Side-chain replacements in a minibinder against an Acinetobacter C2H2-type domain-containing protein

The starting design is a helical minibinder of 72 residues, modelled against strands and adjoining loops of a C2H2-type domain-containing protein from Acinetobacter.

Target sequence: MGNDKQTQLSEYVYRVYLDWFSVAKGGRKQTPLEGLYYCTTELKQEQRVSSWSIVLKLGEYSQEALLWFLVDAQQRVAIGDVIDLMEGSRCVGQAIVYLVELQNMLNFWFETCQICDGQGRLVLYMDEKYHRPILCCDECDLVVNLHNQEKLHIRQVKLGHITLADIGKYKLEQYARHIYKK

Starting binder sequence: NKEELFEELKETKDLEERFRIFDEYAEREGFNGREALYLFAAFVRELGDDKLGRELFEDYMENSPIAKGFLQ

Co-folded model of the target and the binder:
């Protein structure tokens, strides 16, 4: 049972160092590879311990990740906190929080734009006109519809911020390869 | 002990000296980089200042051979 606020999505994303436990300590045989990894953690709220669903965005580096809560945990997590990574009742590792960021301050980008010879970056957005995920070059007018790979022009779309929830819902982790702060 | 370490670190203003004191403690106790990182995180939590903690983490990870070596 989380916050009484209805569907308050997490505003925060945490940058963490990862400590995956060995099998001898109850950990996984293999650490999860690049992509989204879903698990839970337990947080103490006043005098209670509650289980919360979390997502880790794992990159090429197995010891760092982005971490966020599927439902807002009322900002009980601060820099220096250690978050248990739980699969059911089994703790498979821990995450050490070294940075707390607002998700609306982050943009995600996939790769450099081929049309402008690498001058632009293909930034992940939600097209608010048709409610669909797109990549948009930040230097030229290229837009790519990620559903069907159709090339569009910037004038054909309405750019909206892509949320961490959208990344999970539309399975966009491969396109959220890099991060920059607005 | 850990409490004495944290008190000394709080009293030390020079950043380079602070990390030296921390790493010497870690080496004396036989901590690997992972254990040192957990201890450092505990110190940052005790300070309770997210802005200072962010700066300390960035600086520690950049300058400590113990911490840096275990993340590479």
């Amino acid at each position: 049972m989380g916050n009484d606020k209805q569907t308050q999505l997490s505003e925060y994303v945490y940058r963490v160092y990862l400590d995956w436990f060995s099998v001898a300590k109850g950990g996984r045989k293999q650490t999860p590879l690049e992509g989204l990894y879903y698990c839970t953690t337990e947080l103490k709220q006043e005098q209670r311990v509650s289980s919360w669903s979390i997502v880790l965005k794992l990159g090429e580096y197995s010891q760092e990740a982005l971490l966020w809560f599927l439902v807002d945990a009322q900002q009980r997590v601060a820099i220096g906190d250690v978050i248990d990574l739980m699969e059911g009742s089994r703790c498979v590792g821990q995450a050490i929080v070294y940075l707390v960021e607002l998700q609306n301050m982050l943009n995600f980008w996939f790769e450099t734009c081929q049309i402008c010879d690498g001058q632009g970056r293909l930034v992940l957005y939600m097209d608010e006109k048709y409610h669909r995920p797109i990549l948009c070059c930040d230097e030229c007018d290229l837009v790519v519809n990620l559903h069907n790979q159709e090339k569009l022009h910037i004038r054909q779309v309405k750019l909206g911020h892509i949320t961490l929830a959208d990344i999970g819902k539309y399975k966009l982790e491969q396109y959220a390869r890099h991060i920059y702060k607005k | 002990n850990k409490e004495e370490l944290f008190e000394e670190l709080k009293e030390t203003k020079d950043l380079e000296e602070r990390f030296r004191i921390f790493d010497e403690y870690a080496e004396r106790e036989g901590f690997n980089g992972r254990e040192a990182l957990y201890l450092f995180a505990a110190f940052v939590r005790e300070l309770g200042d997210d802005k200072l903690g962010r700066e300390l983490f960035e600086d520690y990870m950049e300058n400590s051979p113990i911490a840096k070596g275990f993340l590479q």

Binder helix 3 lays Leu37, Tyr38, Ala41 and Val44 across a largely nonpolar target surface formed by Tyr17, Ile79, Gly80, Val82 and Ile96. On either side, binder Arg34 and Arg45 form salt bridges with target Asp19 and Asp81, respectively, while helices 4 and 5 add further packing. All structures and binding effects described here are computed, not observed. Each candidate is made from, and compared with, the best design so far, called the template.

1. R54E reverses the charge of a helix 4 residue that rests against target Leu99. Once it is made, the predicted interaction is strengthened, and the candidate becomes the template. Glu54 keeps the Leu99 contact, and binder Phe70 now meets target Tyr17. Removing a positive charge may suit this site, although the local contacts do not show why.

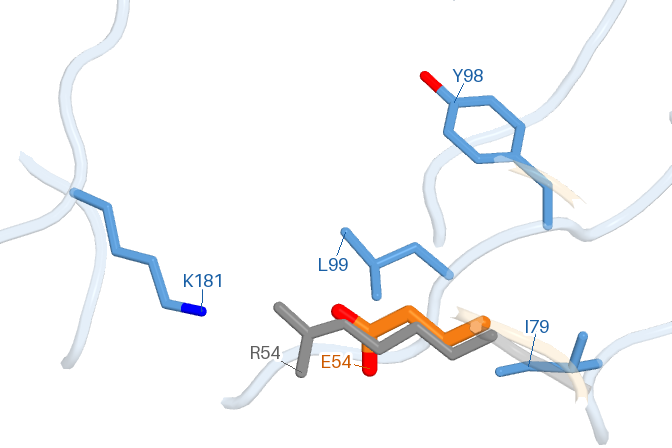
R54E near target Ile79, Tyr98, Leu99 and Lys181, with the old side chain in gray, the new one in orange and target residues in blue. The close-ups each come from a single predicted structure, whose polar contacts are dashed; the text follows the consensus of the predictions, so the two can differ.

2. R34K and E54Q alter the arginine that pairs with target Asp19, close to the like charge of target Lys25, and the glutamate beside target Leu99. For predicted binding, the pair is beneficial, and both are carried forward. Lys34 keeps the salt bridge without the close approach to Lys25, Gln54 stays on Leu99, and binder Val44 gains contact with target Gly80. Reduced repulsion or a neutral side chain beside leucine could help, but their effects are not separated here.

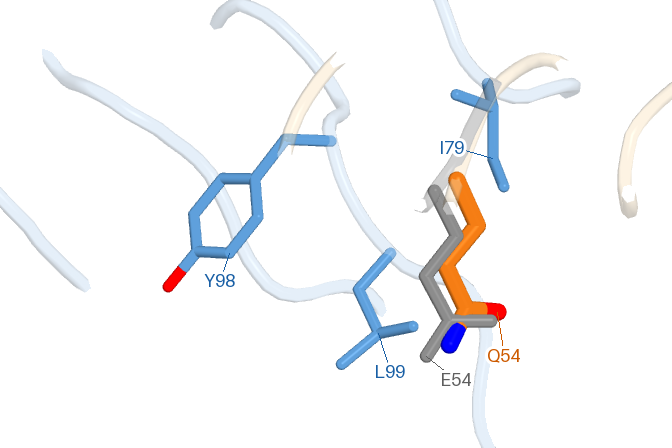
E54Q with target Ile79, Tyr98 and Leu99.

3. F70V replaces the helix 5 ring that lies against target Tyr17. It leaves a far weaker binder in the prediction. Val70 still reaches Tyr17, but binder Val44, Arg45 and Phe57 lose their packing against target Gly80, Asp81 and Tyr17, respectively. Such scattered losses suggest that the larger ring helps seat the whole binder.

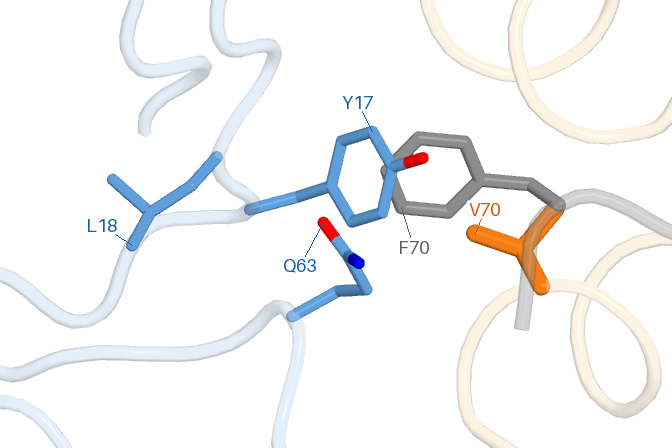
F70V with target Tyr17, Leu18 and Gln63.

4. D50A and G53S change two helix 4 residues at target Ile79: Asp50 packs against it and hydrogen-bonds to its backbone, while Gly53 only grazes it. With both replacements, the binder is expected to hold the target far less firmly. Ala50 loses the hydrogen bond and most of the contact, Ser53 presses against Ile79, and binder Val44 parts from target Gly80. The lost bond or the added bulk could be responsible.

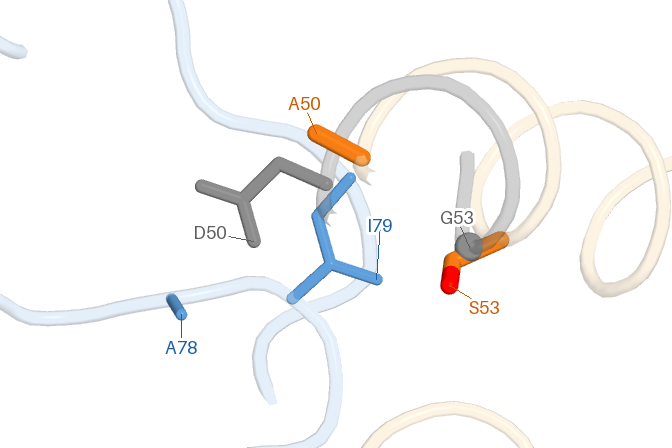
D50A and G53S with target Ala78 and Ile79.

5. F57Y adds a hydroxyl to the helix 4 ring seated among target Tyr17, Ile79 and Tyr98. Once it is made, the modelled interaction is severely undermined. The binder cannot be placed reliably, so its new contacts are unknown. A plausible cause is the cost of burying a polar group in hydrophobic surroundings.

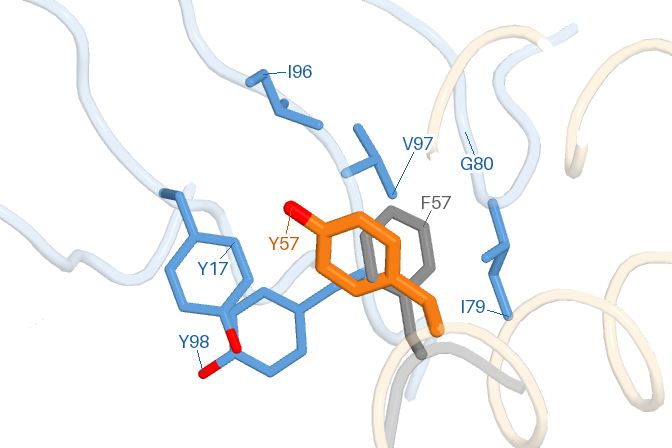
F57Y, overlaid on the template's pose, with target Tyr17, Ile79, Gly80, Ile96, Val97 and Tyr98.

6. F40L in helix 3 and D59E in helix 4 replace residues with no persistent target contact. For computed binding, the pair is beneficial, and this candidate becomes the template. Neither new residue engages the target steadily, but binder Phe57 extends its packing to target Gly80 and Ile96. The effect is probably indirect, perhaps through the way the helices settle together, and cannot be assigned to either replacement alone.

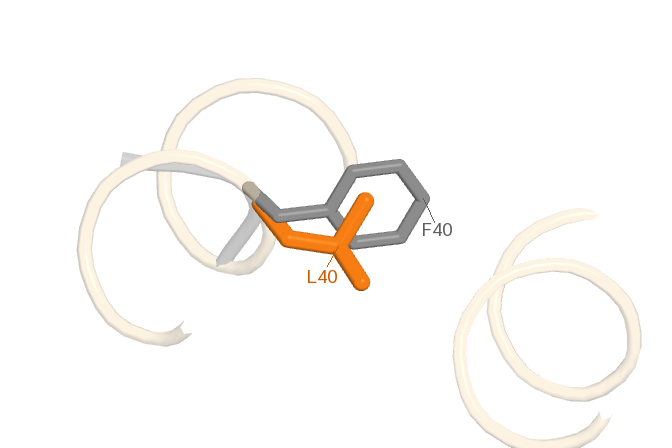
F40L, with no target residue near enough to be drawn.

7. K34Y and F70S replace the lysine paired with target Asp19 and the ring that now touches target Tyr17 and Gln63. They leave a weaker predicted binder. Tyr34 packs against target Leu18 and Asp19 and hydrogen-bonds to the Leu18 backbone, while Ser70 makes no lasting contact. Binder Asp50 gains a salt bridge to target Arg76, but these additions apparently fail to make up for the lost charge pair and aromatic packing.

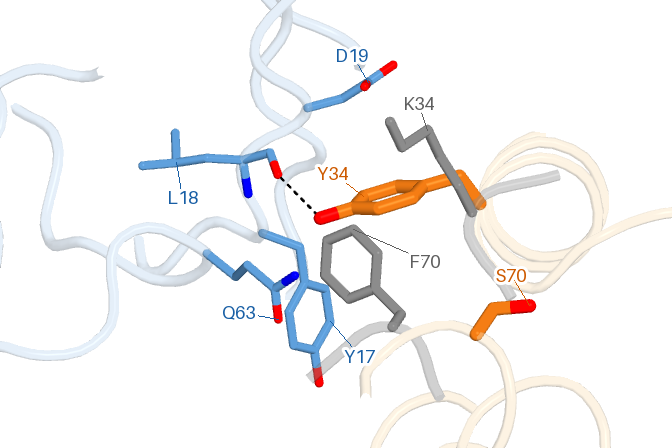
K34Y and F70S with target Tyr17, Leu18, Asp19 and Gln63.

8. G69A adds a methyl group at a helix 5 position that has no stable contact with the target. With it, the binder is predicted to hold the target about as firmly, and the template is retained. Ala69 also stays out of the interface, which probably explains the indifference.

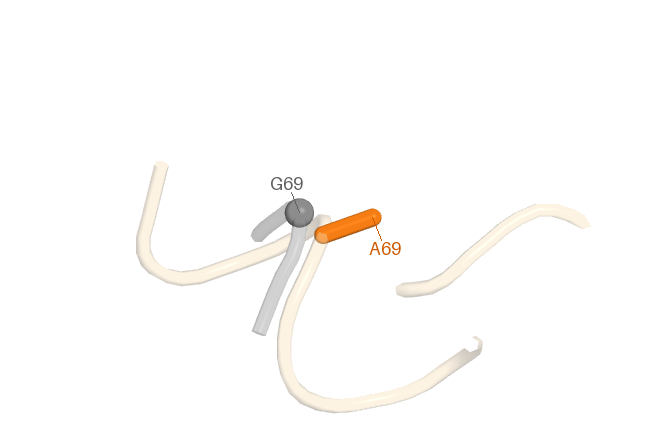
G69A, with no target residue within drawing range.

9. K34T and F70L replace the partner of target Asp19 and the ring against target Tyr17 and Gln63. Once they are made, the computed interaction is undermined. Thr34 touches Asp19 without a salt bridge, and Leu70 keeps Tyr17 but loses Gln63. Each preserves only part of its predecessor's role, so either may contribute to the decline.

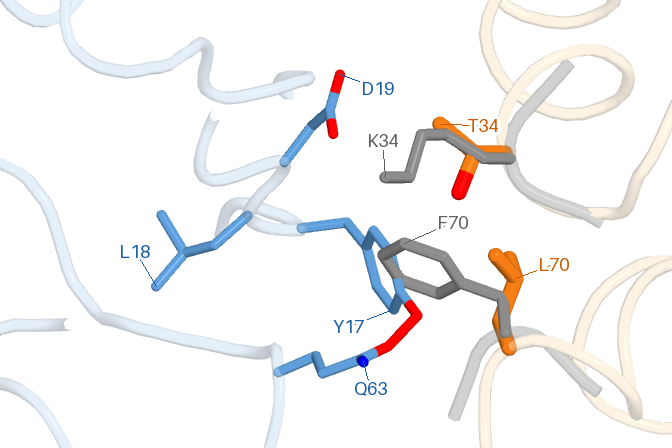
K34T and F70L with target Tyr17, Leu18, Asp19 and Gln63.

10. K34R restores arginine where lysine pairs with target Asp19. For predicted binding, it is essentially inconsequential, and the template keeps lysine. Arg34 makes the same packing contact and salt bridge, so either positive side chain seems to serve. This hints that E54Q mattered more in candidate 2, although the background has since changed.

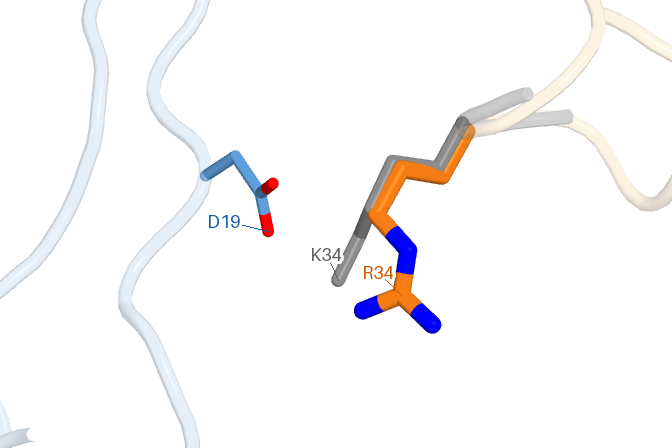
K34R with target Asp19.

11. F57Y and F70Y add hydroxyls to two binder rings: Phe57, against target Tyr17, Ile79, Gly80, Ile96 and Tyr98, and Phe70, against target Tyr17 and Gln63. They leave a much weaker binder in the model. Tyr57 loses Gly80 and Ile96, while Tyr70 keeps Gln63 and hydrogen-bonds to the backbone of target Leu18 but loses Tyr17. Given candidate 5, Tyr57 may account for the decline by itself, leaving the effect of Tyr70 uncertain.

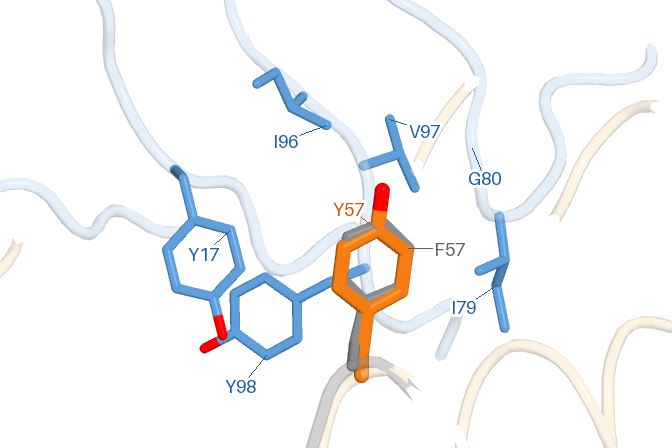
F57Y with target Tyr17, Ile79, Gly80, Ile96, Val97 and Tyr98.

12. N32S shortens a binder loop residue that makes no sustained target contact. With it, the binder is expected to hold the target about as firmly, and the replacement is not carried forward. Ser32 likewise finds no steady partner, consistent with a mild polar exchange outside the interface.

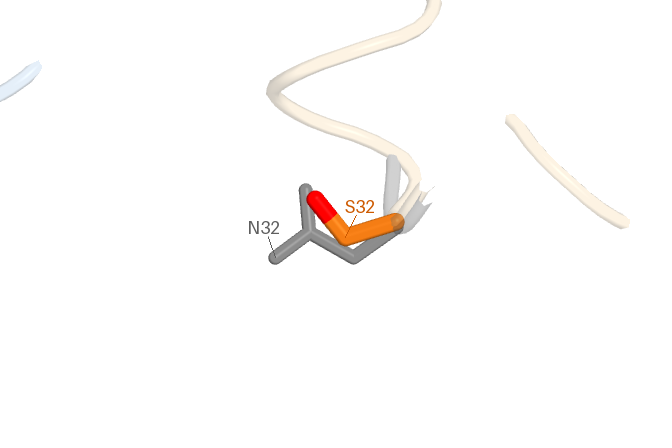
N32S, with no target residue close enough to show.

13. K34H and F70H put histidine in place of the lysine at target Asp19 and the phenylalanine at target Tyr17 and Gln63. Once they are made, the predicted interaction is greatly undermined. His34 touches Asp19 and hydrogen-bonds to Gln63 and the target Leu18 backbone, but forms no salt bridge. His70 only brushes Gln63, and binder Val44 loses target Gly80. As in candidate 7, new hydrogen bonds seem a poor exchange for charge pairing and hydrophobic packing together.

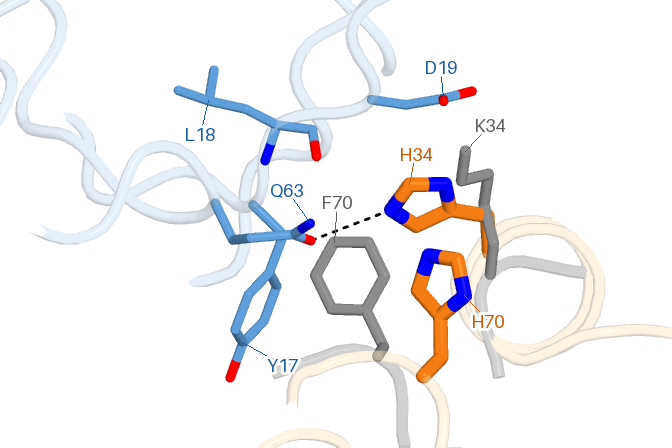
K34H and F70H with target Tyr17, Leu18, Asp19 and Gln63.

14. R45Y replaces the helix 3 arginine lying over target Gly80 and Asp81. For modelled binding, it is very harmful. No dependable bound arrangement emerges, so contacts cannot explain the result. A flexible, positive side chain may suit the acidic Asp81 better than a rigid, neutral ring does.

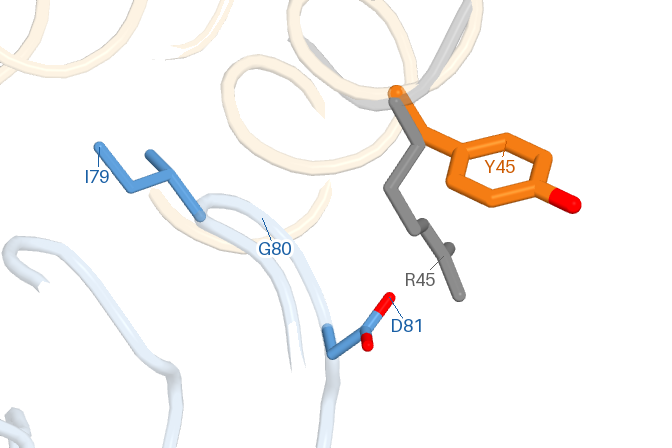
R45Y, overlaid on the template's pose, with target Ile79, Gly80 and Asp81.

15. A41F enlarges the helix 3 residue that sits against target Gly80. It leaves a far weaker predicted binder, whose position on the target is uncertain. Because glycine has no side chain, alanine can approach the target backbone closely, and a phenyl ring probably finds no room there.

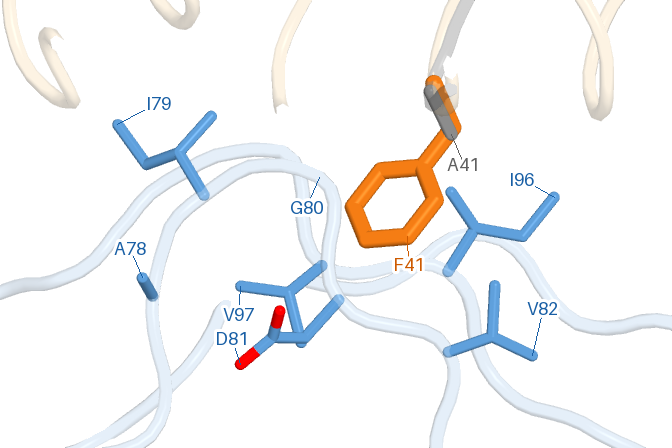
A41F, overlaid on the template's pose, with target Ala78 through Val82, Ile96 and Val97.

16. A41N and V44W enlarge the alanine against target Gly80 and the valine against target Ile79 and Gly80. With both, the binder is predicted to hold the target far less firmly. The model offers no trustworthy placement from which to read contacts. Crowding near Gly80 would fit both this result and A41F, although neither replacement is tested alone.

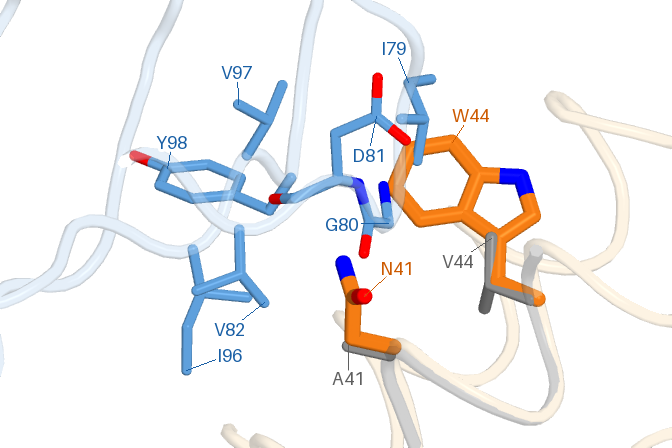
A41N and V44W, overlaid on the template's pose, with target Ile79 through Val82 and Ile96 through Tyr98.

The best design overall is candidate 6, which differs from the start by R34K, F40L, R54Q and D59E. Its predicted binding is far better than that of the starting design, and its interface is modelled with confidence.

Final binder sequence: NKEELFEELKETKDLEERFRIFDEYAEREGFNGKEALYLLAAFVRELGDDKLGQELFEEYMENSPIAKGFLQ

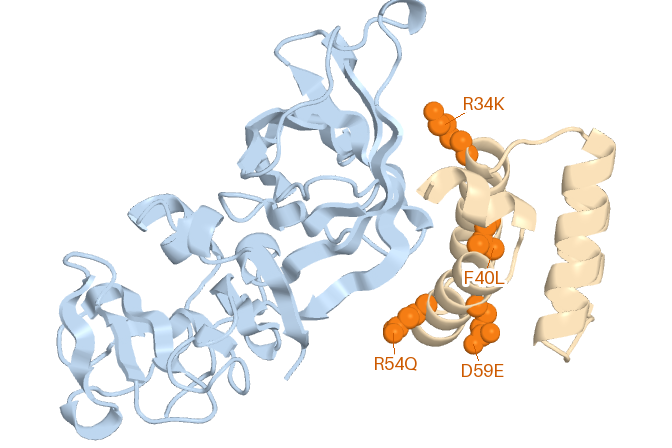
The final complex, with the target in pale blue, the binder in pale orange and side chains that differ from the start as orange spheres.

Against this target, the predictions favor a closely fitted hydrophobic centre. Binder Phe57 covers target Tyr17, Ile79, Gly80, Ile96 and Tyr98, while binder Phe70, Leu37 and Met61 also gather around Tyr17. Phenylalanine is preferred at both 57 and 70, and compact residues such as Ala41 and Val44 suit the approach to target Gly80. Binder Tyr38 hydrogen-bonds to target Asp19 and Gln94, although it, like Leu37 and Met61, is never varied.

Around that centre, the favored binder has lysine or arginine at 34 for target Asp19, arginine at 45 beside target Asp81, aspartate at 50 with glycine at 53 near target Ile79, and glutamine at 54 against target Leu99. Binder Leu40 and Glu59 appear, as a pair, to help indirectly. The predictions argue against bulk at 41, tyrosine at 45 or 57, and smaller or more polar residues at 70, even in candidates that gain new hydrogen bonds.